# Side-chain replacements in a nanobody against a DUF1902 protein

The target is a DUF1902 domain-containing protein from Candidatus Kaiserbacteria, possibly a single domain of it: MNTFEKGTVKILLYKDTESGVWYGSALEFNLTVDGDDREVVFLELSRAIKDYIVSAREIGSAALLNQEADPDLLALWYAHSENRALATPSPYTPYLAGTESIAHG

The starting nanobody, numbered sequentially along its chain, is: QVQLQESGGGLVQAGGSLRLSCAASGTTSSIVFEGWYRQAPGKERELVAGINGNGNTTYADSVKSRFTISRDNAKNTVYLQMNSLKPEDTAVYYCAALVRSRSFRVYWGQGTQVTVSS

In silico complex, binder last:
């Protein structure tokens, strides 16, 4: 369980295979950013995560840091991080499956 | 960009019910979380109930099964139905919203007093 002071959030950088649009998601925050440039989307996701954590502290709701993740994105995250194929096809091509720390600040 | 107006507070006997309303105006399509908070004298403000953009709800343990949060998207209004009220529920109740634009911002209402007499 994430707190305001510690924890991690799963991040996924992925592309819609049909449209070519890039996405970045913080899974336990249900926070997604999109764009045409992979590197910009990654930078924007990183900024959005920091702003989200600050806002969750201000509003005083740790539940915002511990949401139920989208099951399809979560499956894609585990599959990519473990270098395994999905049981069912995904409309998304993963690029990065990682974590970000929830740290004071 | 978002303004919150609470209503529905007042004096009620223990065991009674009350429904609080939080009407939102402005750029309400950007709201990602709305919550009811309460603060009793000498205590810290606490989250009572919250609802996210997906409709998922969360509750403080002290109010589970007695309080219900809901949202009417057509009216941009969030409700807190408070049943089986206890004197311990006496507090100022605040509505808050987390709004996403280029960044995240928190907006608070002014608060409404709920007093539960024994």
């Amino acid at each position: 369980m994430n707190t305001f002071e510690k924890g991690t959030v799963k991040i996924l950088l992925y592309k819609d295979t049909e449209s070519g649009v890039w996405y970045g998601s913080a899974l336990e925050f249900n926070l997604t950013v999109d764009g045409d440039d992979r590197e910009v989307v990654f930078l924007e996701l990183s900024r959005a995560i920091k702003d989200y954590i600050v806002s969750a502290r201000e509003i005083g709701s740790a539940a915002l840091l511990n949401q139920e993740a989208d099951p399809d994105l979560l499956a894609l995250w585990y599959a990519h991080s473990e270098n395994r194929a999905l049981a069912t096809p995904s409309p998304y091509t993963p690029y990065l499956a990682g974590t970000e720390s929830i740290a004071h600040g | 960009q978002v303004q919150l107006q609470e209503s529905g507070g007042g004096l009620v006997q223990a065991g009674g019910s009350l429904r609080l309303s939080c009407a939102a105006s402005g750029t309400t399509s950007s709201i990602v979380f709305e919550g009811w908070y309460r603060q009793a004298p000498g205590k810290e403000r606490e989250l009572v109930a919250g609802i996210n953009g997906n409709g998922n709800t969360t509750y403080a343990d002290s109010v589970k099964s007695r309080f219900t949060i809901s949202r009417d998207n057509a009216k941009n209004t969030v409700y807190l139905q408070m049943n089986s009220l206890k004197p311990e529920d006496t507090a100022v109740y605040y509505c808050a919203a987390l709004v996403r634009s280029r960044s995240f911002r928190v907006y608070w209402g002014q608060g409404t007093q709920v007093t539960v007499s024994s």

Every structure here, and every verdict on whether a replacement helped, hurt or left binding alone, was computed rather than measured.

Mutant 1. In the binder's CDR3 loop, arginine 100 was changed to glutamate. The arginine had hydrogen-bonded to the backbone of target Thr32, on a strand. The mutant ranked about level with the starting design and was not kept. Glu100 only grazed target Leu31 and Thr32, so neither that hydrogen bond nor a positive charge seemed essential here.

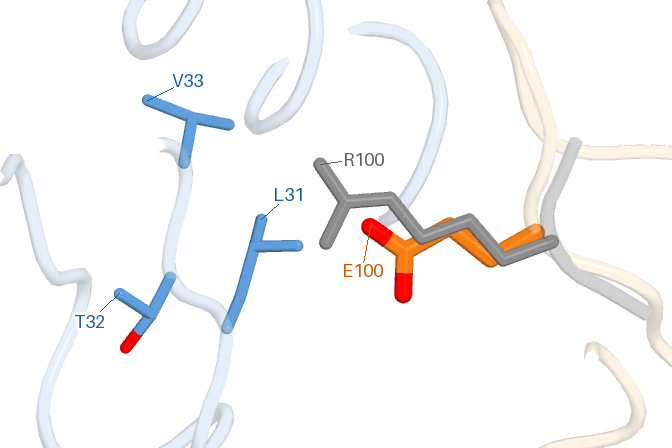
Arginine 100 to glutamate near target Leu31, Thr32 and Val33, with the old side chain in gray, the new one in orange and target residues in blue. Dashes in these pictures mark polar contacts in a single prediction; the text counts only contacts that most of the models share.

Mutant 2. Valine 106, a CDR3 residue lying against Ser55, Glu58 and Ile59 on a target helix, was changed to isoleucine. This ranked better and became the best design so far. Ile106 rested on target Glu58 and Ile59, while binder Phe104 picked up target Ser55 and binder Arg100 reached target Leu31. The extra carbon probably filled the nonpolar space beside Ile59 more snugly.

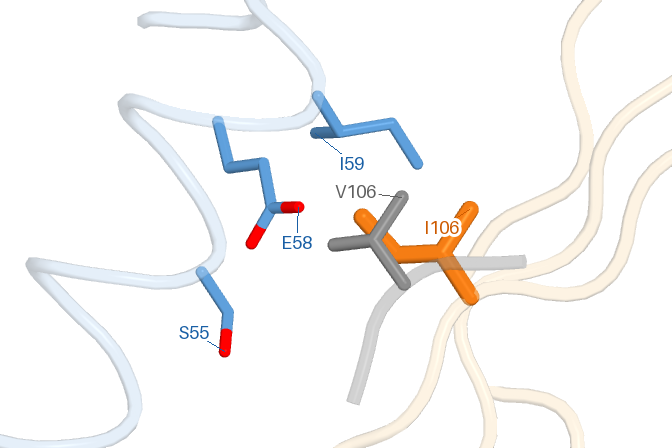
Valine 106 to isoleucine, with target Ser55, Glu58 and Ile59.

Mutant 3. In CDR1, valine 32 was changed to tryptophan. The valine had only brushed target Leu64. The ranking hardly moved, and valine stayed. The large ring reached target Asn30, Leu31 and Tyr52, and binder Phe104 gained a backbone hydrogen bond to target Asp51, yet the added contact brought no predicted advantage.

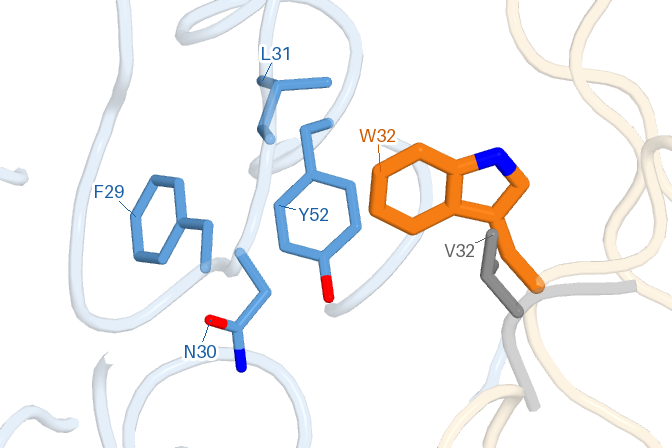
Valine 32 to tryptophan, with target Phe29, Asn30, Leu31 and Tyr52.

Mutant 4. Asparagine 56 in CDR2, in marginal contact with target Glu68, was changed to glycine. The mutant ranked better and was carried forward. Gly56 had no lasting contact with the target, so contacts do not explain the gain. Glycine allows backbone angles that strain other residues, and it may have eased the turn of the loop.

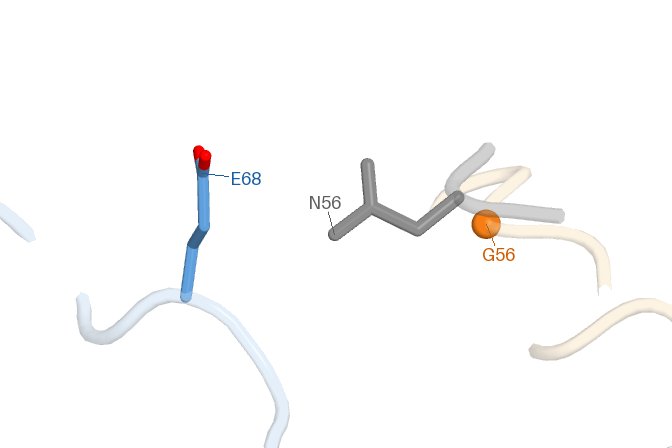
Asparagine 56 to glycine, with target Glu68.

Mutant 5. Phenylalanine 33 in CDR1 was changed to leucine. Its ring had sat against target Ile59, Ser61 and Leu64. The result ranked far worse than the best design so far and was dropped. The binder could no longer be placed reliably on the target. Leucine is also hydrophobic, which suggests that this patch needed the reach and flat face of an aromatic ring.

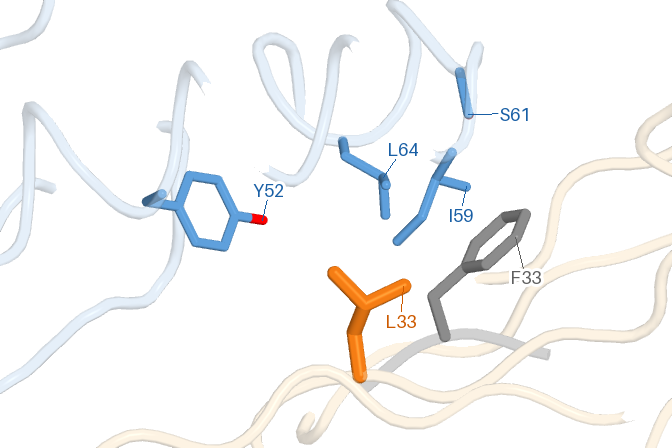
Phenylalanine 33 to leucine, with target Tyr52, Ile59, Ser61 and Leu64.

Mutant 6. Three replacements came together: asparagine 54 to arginine in CDR2, and arginine 100 to asparagine and phenylalanine 104 to isoleucine in CDR3. Asn54 had skimmed target Asn30, Gln67 and Glu68; Arg100 had touched target Leu31 and bonded to the Thr32 backbone; Phe104 had covered target Asp51, Tyr52 and Ser55. The combination ranked far worse and was discarded. No dependable arrangement of the complex emerged, and the blame could not be assigned to any one replacement.

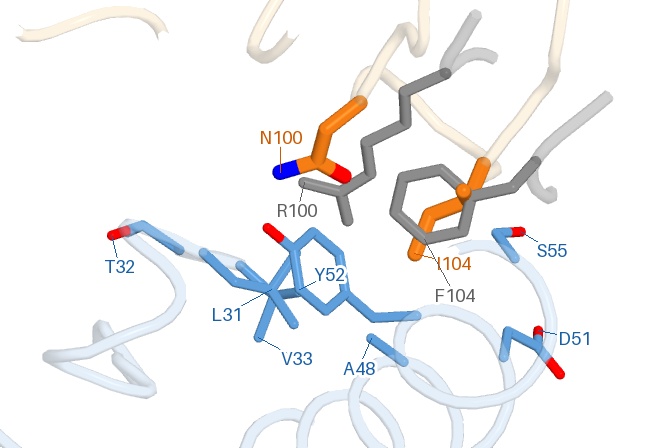
Phenylalanine 104 to isoleucine and arginine 100 to asparagine, with target Leu31, Thr32, Val33, Ala48, Asp51, Tyr52 and Ser55.

Mutant 7. Valine 32 to tryptophan was tried again, now in a binder carrying Gly56. As before, the valine had lain just within reach of target Leu64. This time the mutant ranked worse, and valine was retained. Trp32 again met target Asn30, Leu31 and Tyr52, so its contacts do not account for the difference. In neither background did the added bulk pay off.

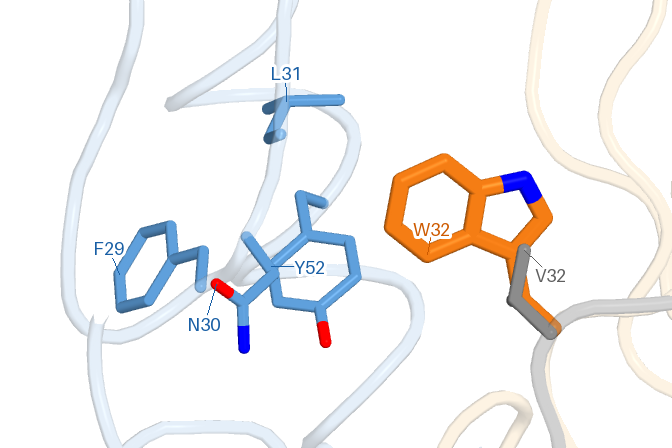
Valine 32 to tryptophan in the Gly56 background, with target Phe29, Asn30, Leu31 and Tyr52.

Mutant 8. Phenylalanine 104, the CDR3 ring lying over Asp51, Tyr52 and Ser55 of the target helix, was changed to tryptophan. It ranked far worse and was set aside. The model gave no trustworthy placement of the binder. Tryptophan kept the aromatic character, but its larger double ring may not have fitted between the loop and the helix.

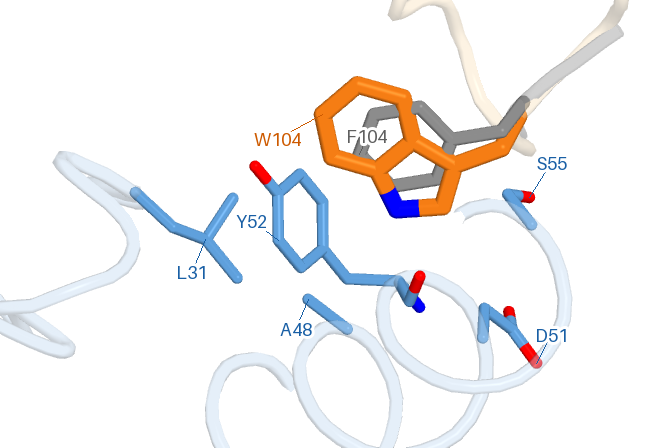
Phenylalanine 104 to tryptophan, with target Leu31, Ala48, Asp51, Tyr52 and Ser55.

Mutant 9. Next came phenylalanine 104 to valine, replacing the same ring against target Asp51, Tyr52 and Ser55. This also ranked far worse, so phenylalanine remained. The position of the binder was again uncertain. With both a larger and a smaller residue failing, the site appeared to demand a close match in shape. The isoleucine in mutant 6 fitted that pattern, though it was never tested alone.

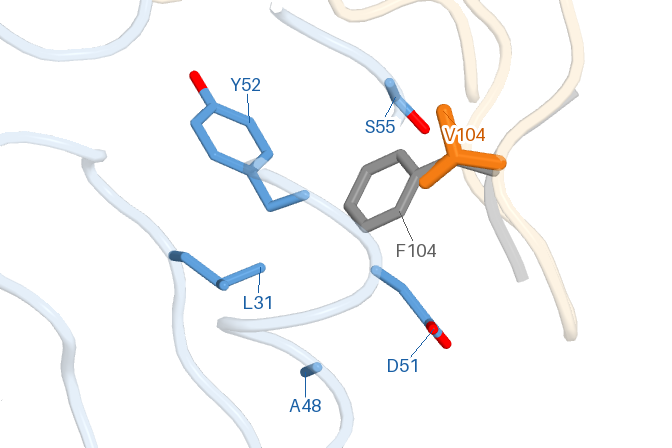
Phenylalanine 104 to valine, laid onto the earlier design's pose, with target Leu31, Ala48, Asp51, Tyr52 and Ser55.

Mutant 10. Isoleucine 106, in contact with target Glu58 and Ile59, was changed to arginine. The mutant ranked worse, and isoleucine was kept. Arg106 lay along target Glu58 and hydrogen-bonded to its backbone, but formed no salt bridge and lost touch with Ile59. Nonpolar packing on Ile59, which both valine and isoleucine supplied, was probably worth more than the new polar bond.

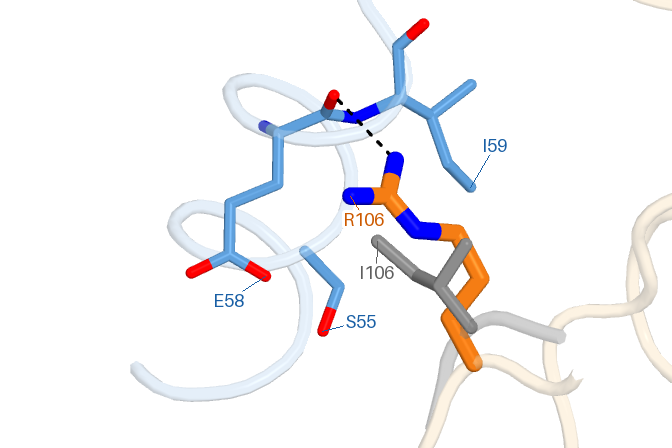
Isoleucine 106 to arginine, with target Ser55, Glu58 and Ile59.

Mutant 11. In CDR2, threonine 58 was changed to phenylalanine. The threonine had rested on target Ala63. The replacement ranked worse and was not adopted. Phe58 still touched only Ala63, so the big ring found no further partner. A small alanine offers little surface to bury, and the ring may have been left exposed or crowded.

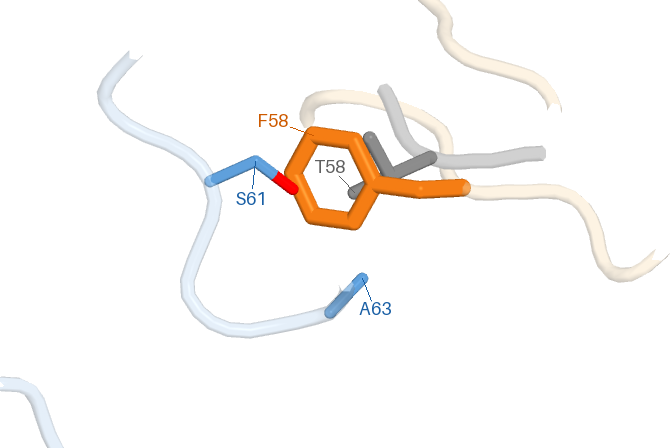
Threonine 58 to phenylalanine, with target Ser61 and Ala63.

Mutant 12. The same contact with target Ala63 was probed by changing threonine 58 to serine. Ranking better, this mutant took over as the best design so far. Ser58 made only glancing contact with target Ser61 and Ala63, while binder Leu98 settled on target Ile59. That Leu98 contact had also appeared in mutants that ranked worse, so it was a poor explanation. A small polar residue without threonine's methyl branch may simply have sat more comfortably here.

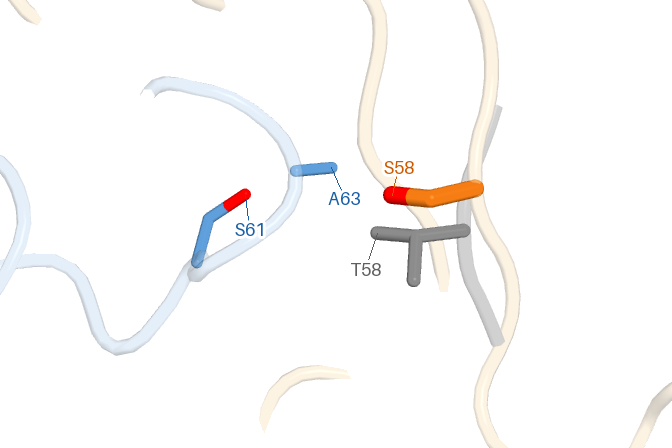
Threonine 58 to serine, with target Ser61 and Ala63.

Mutant 13. Arginine 102 in CDR3, which had scarcely reached target Arg47, was changed to threonine. The ranking was essentially unchanged, and the arginine stayed. Thr102 made no persistent contact with the target. Separating two positive charges might have been expected to help, but they were probably too loosely associated to matter.

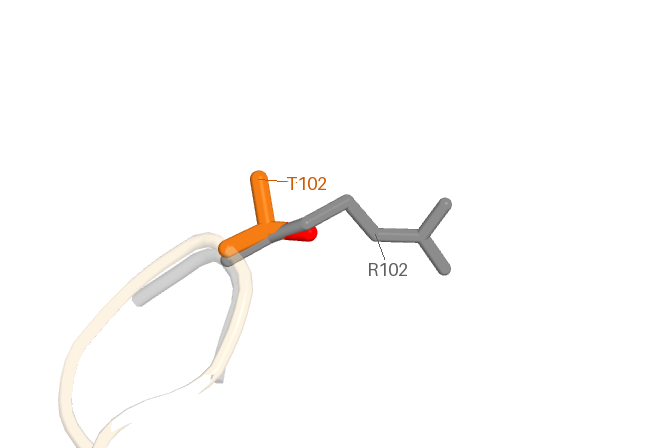
Arginine 102 to threonine, with no target residue close enough to be drawn.

Mutant 14. Asparagine 52 in CDR2 was changed to leucine. It had leaned on target Gln67, to which it was hydrogen-bonded in the starting design. The mutant ranked better and became the basis for further changes. Leu52 kept the contact with Gln67 and added target Ala63 and Leu64, and binder Leu98 also reached Leu64. A hydrophobic side chain of similar size probably suited this nonpolar patch better than an amide did.

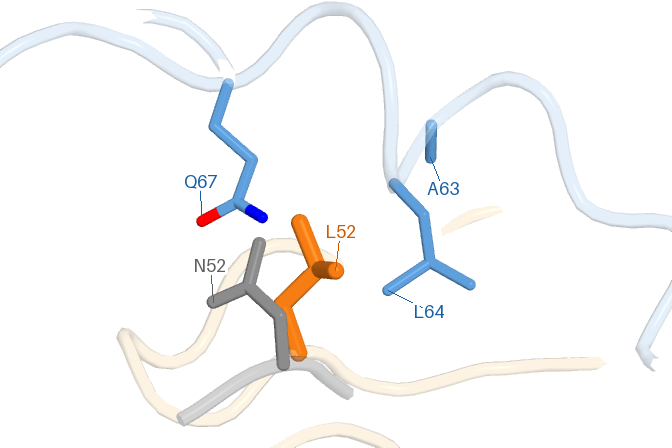
Asparagine 52 to leucine, with target Ala63, Leu64 and Gln67.

Mutant 15. Arginine 100 was changed to valine. The arginine had lain against target Leu31 and hydrogen-bonded to the backbone of target Thr32. The outcome was a worse ranking, and arginine was retained. Val100 had no stable contact with the target. Since glutamate had been tolerated, although in an earlier background, the position may have needed length and polarity more than a particular charge.

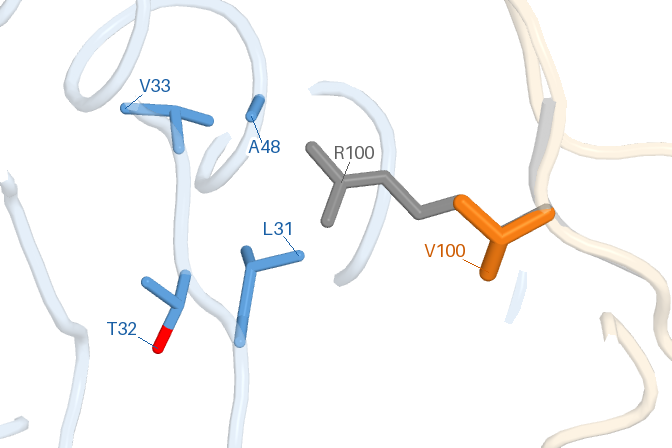
Arginine 100 to valine, with target Leu31, Thr32, Val33 and Ala48.

Mutant 16. Phenylalanine 33, the ring covering target Ile59, Ser61 and Leu64, was changed to serine. This ranked far worse and was rejected. Ser33 only brushed target Leu64. Binder Leu52 lost target Ala63, and binder Leu98 lost target Ser55 and Ile59, although binder Tyr37 and Ala96 moved onto Ile59. Taken with the leucine result, this suggested that the ring anchored the surrounding hydrophobic cluster.

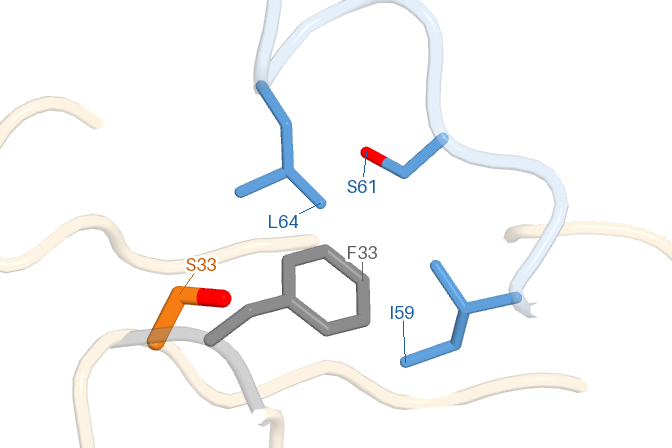
Phenylalanine 33 to serine, with target Ile59, Ser61 and Leu64.

Mutant 17. Phenylalanine 33 to tyrosine was combined with two CDR3 replacements, serine 101 to glycine and serine 103 to arginine. Phe33 had contacted target Ile59, Ser61 and Leu64, whereas neither serine had engaged the target consistently. The mutant ranked better, and all three replacements were kept. Tyr33 preserved the ring's contacts, Gly101 remained clear of the target, and Arg103 formed a salt bridge with target Asp51. Binder Phe104 gained a backbone hydrogen bond to that same aspartate. The charge pair was a plausible source of the gain, but none of the three replacements was tested alone.

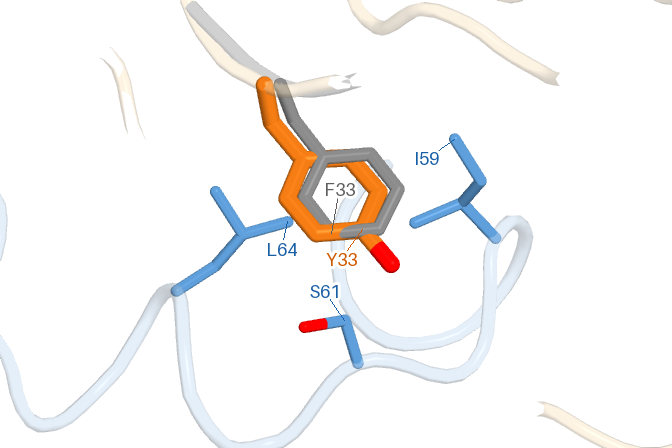
Phenylalanine 33 to tyrosine, with target Ile59, Ser61 and Leu64.

Mutant 18. Serine 58, in faint contact with target Ala63, was changed to aspartate. It ranked about the same as the best design so far, which kept its serine. Asp58 and binder Leu52 both closed onto Ala63, while binder Leu47 lost target Ser61. Like serine, aspartate is small, polar and unbranched at its first side-chain carbon, which may explain why it was tolerated.

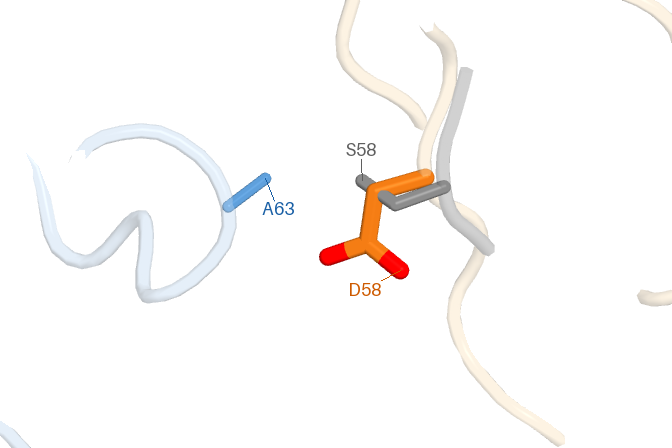
Serine 58 to aspartate, with target Ala63.

Mutant 19. Glycine 53 in CDR2, which had no regular contact with the target, was changed to serine. No real difference in ranking followed, and glycine stayed. Ser53 did not engage the target either, and binder Leu47 lost its contact with target Ser61. The loop apparently had room for a small side chain but gained nothing from it.

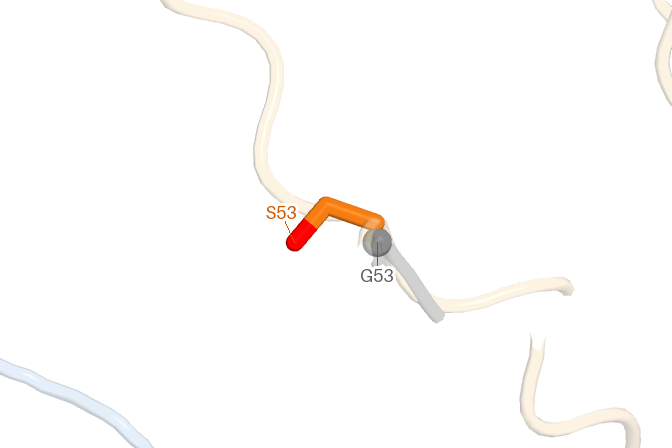
Glycine 53 to serine, with no target residue close enough to be drawn.

The best design overall was mutant 17, which ranked far better than the start and had a confidently predicted interface. It carried the new residues Tyr33, Leu52, Gly56, Ser58, Gly101, Arg103 and Ile106.

Its sequence was: QVQLQESGGGLVQAGGSLRLSCAASGTTSSIVYEGWYRQAPGKERELVAGILGNGGTSYADSVKSRFTISRDNAKNTVYLQMNSLKPEDTAVYYCAALVRGRRFRIYWGQGTQVTVSS

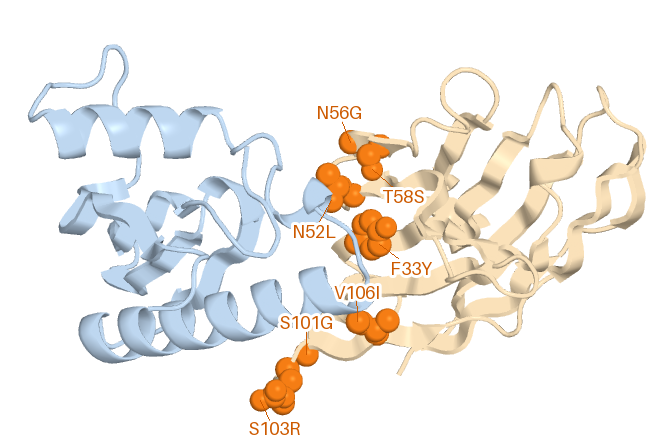
The whole final complex, with the target in pale blue, the binder in pale orange and the side chains that differ from the start as orange spheres.

The predictions favored a binder that enclosed target Ile59 and Leu64 in hydrophobic side chains. That called for an aromatic ring, phenylalanine or tyrosine, at binder position 33, leucine at 52 and a branched nonpolar residue at 106, where isoleucine did best. Binder Tyr37, Leu47, Ala96 and Leu98 completed this surface, with Tyr37 also hydrogen-bonding to the backbone of target Ile59, but they were never varied.

Around target Leu31, Asp51 and Tyr52, the predictions favored phenylalanine at binder position 104 and a long polar side chain at 100. Arginine at 103 complemented target Asp51, though its own contribution was not isolated. At the margin, glycine at binder position 56 and a small polar residue at 58 were preferred.

The changes the predictions argued against were removing the ring at binder position 33, enlarging or shrinking the one at 104, putting valine at 100 or arginine at 106, and adding bulky aromatics at 32 or 58.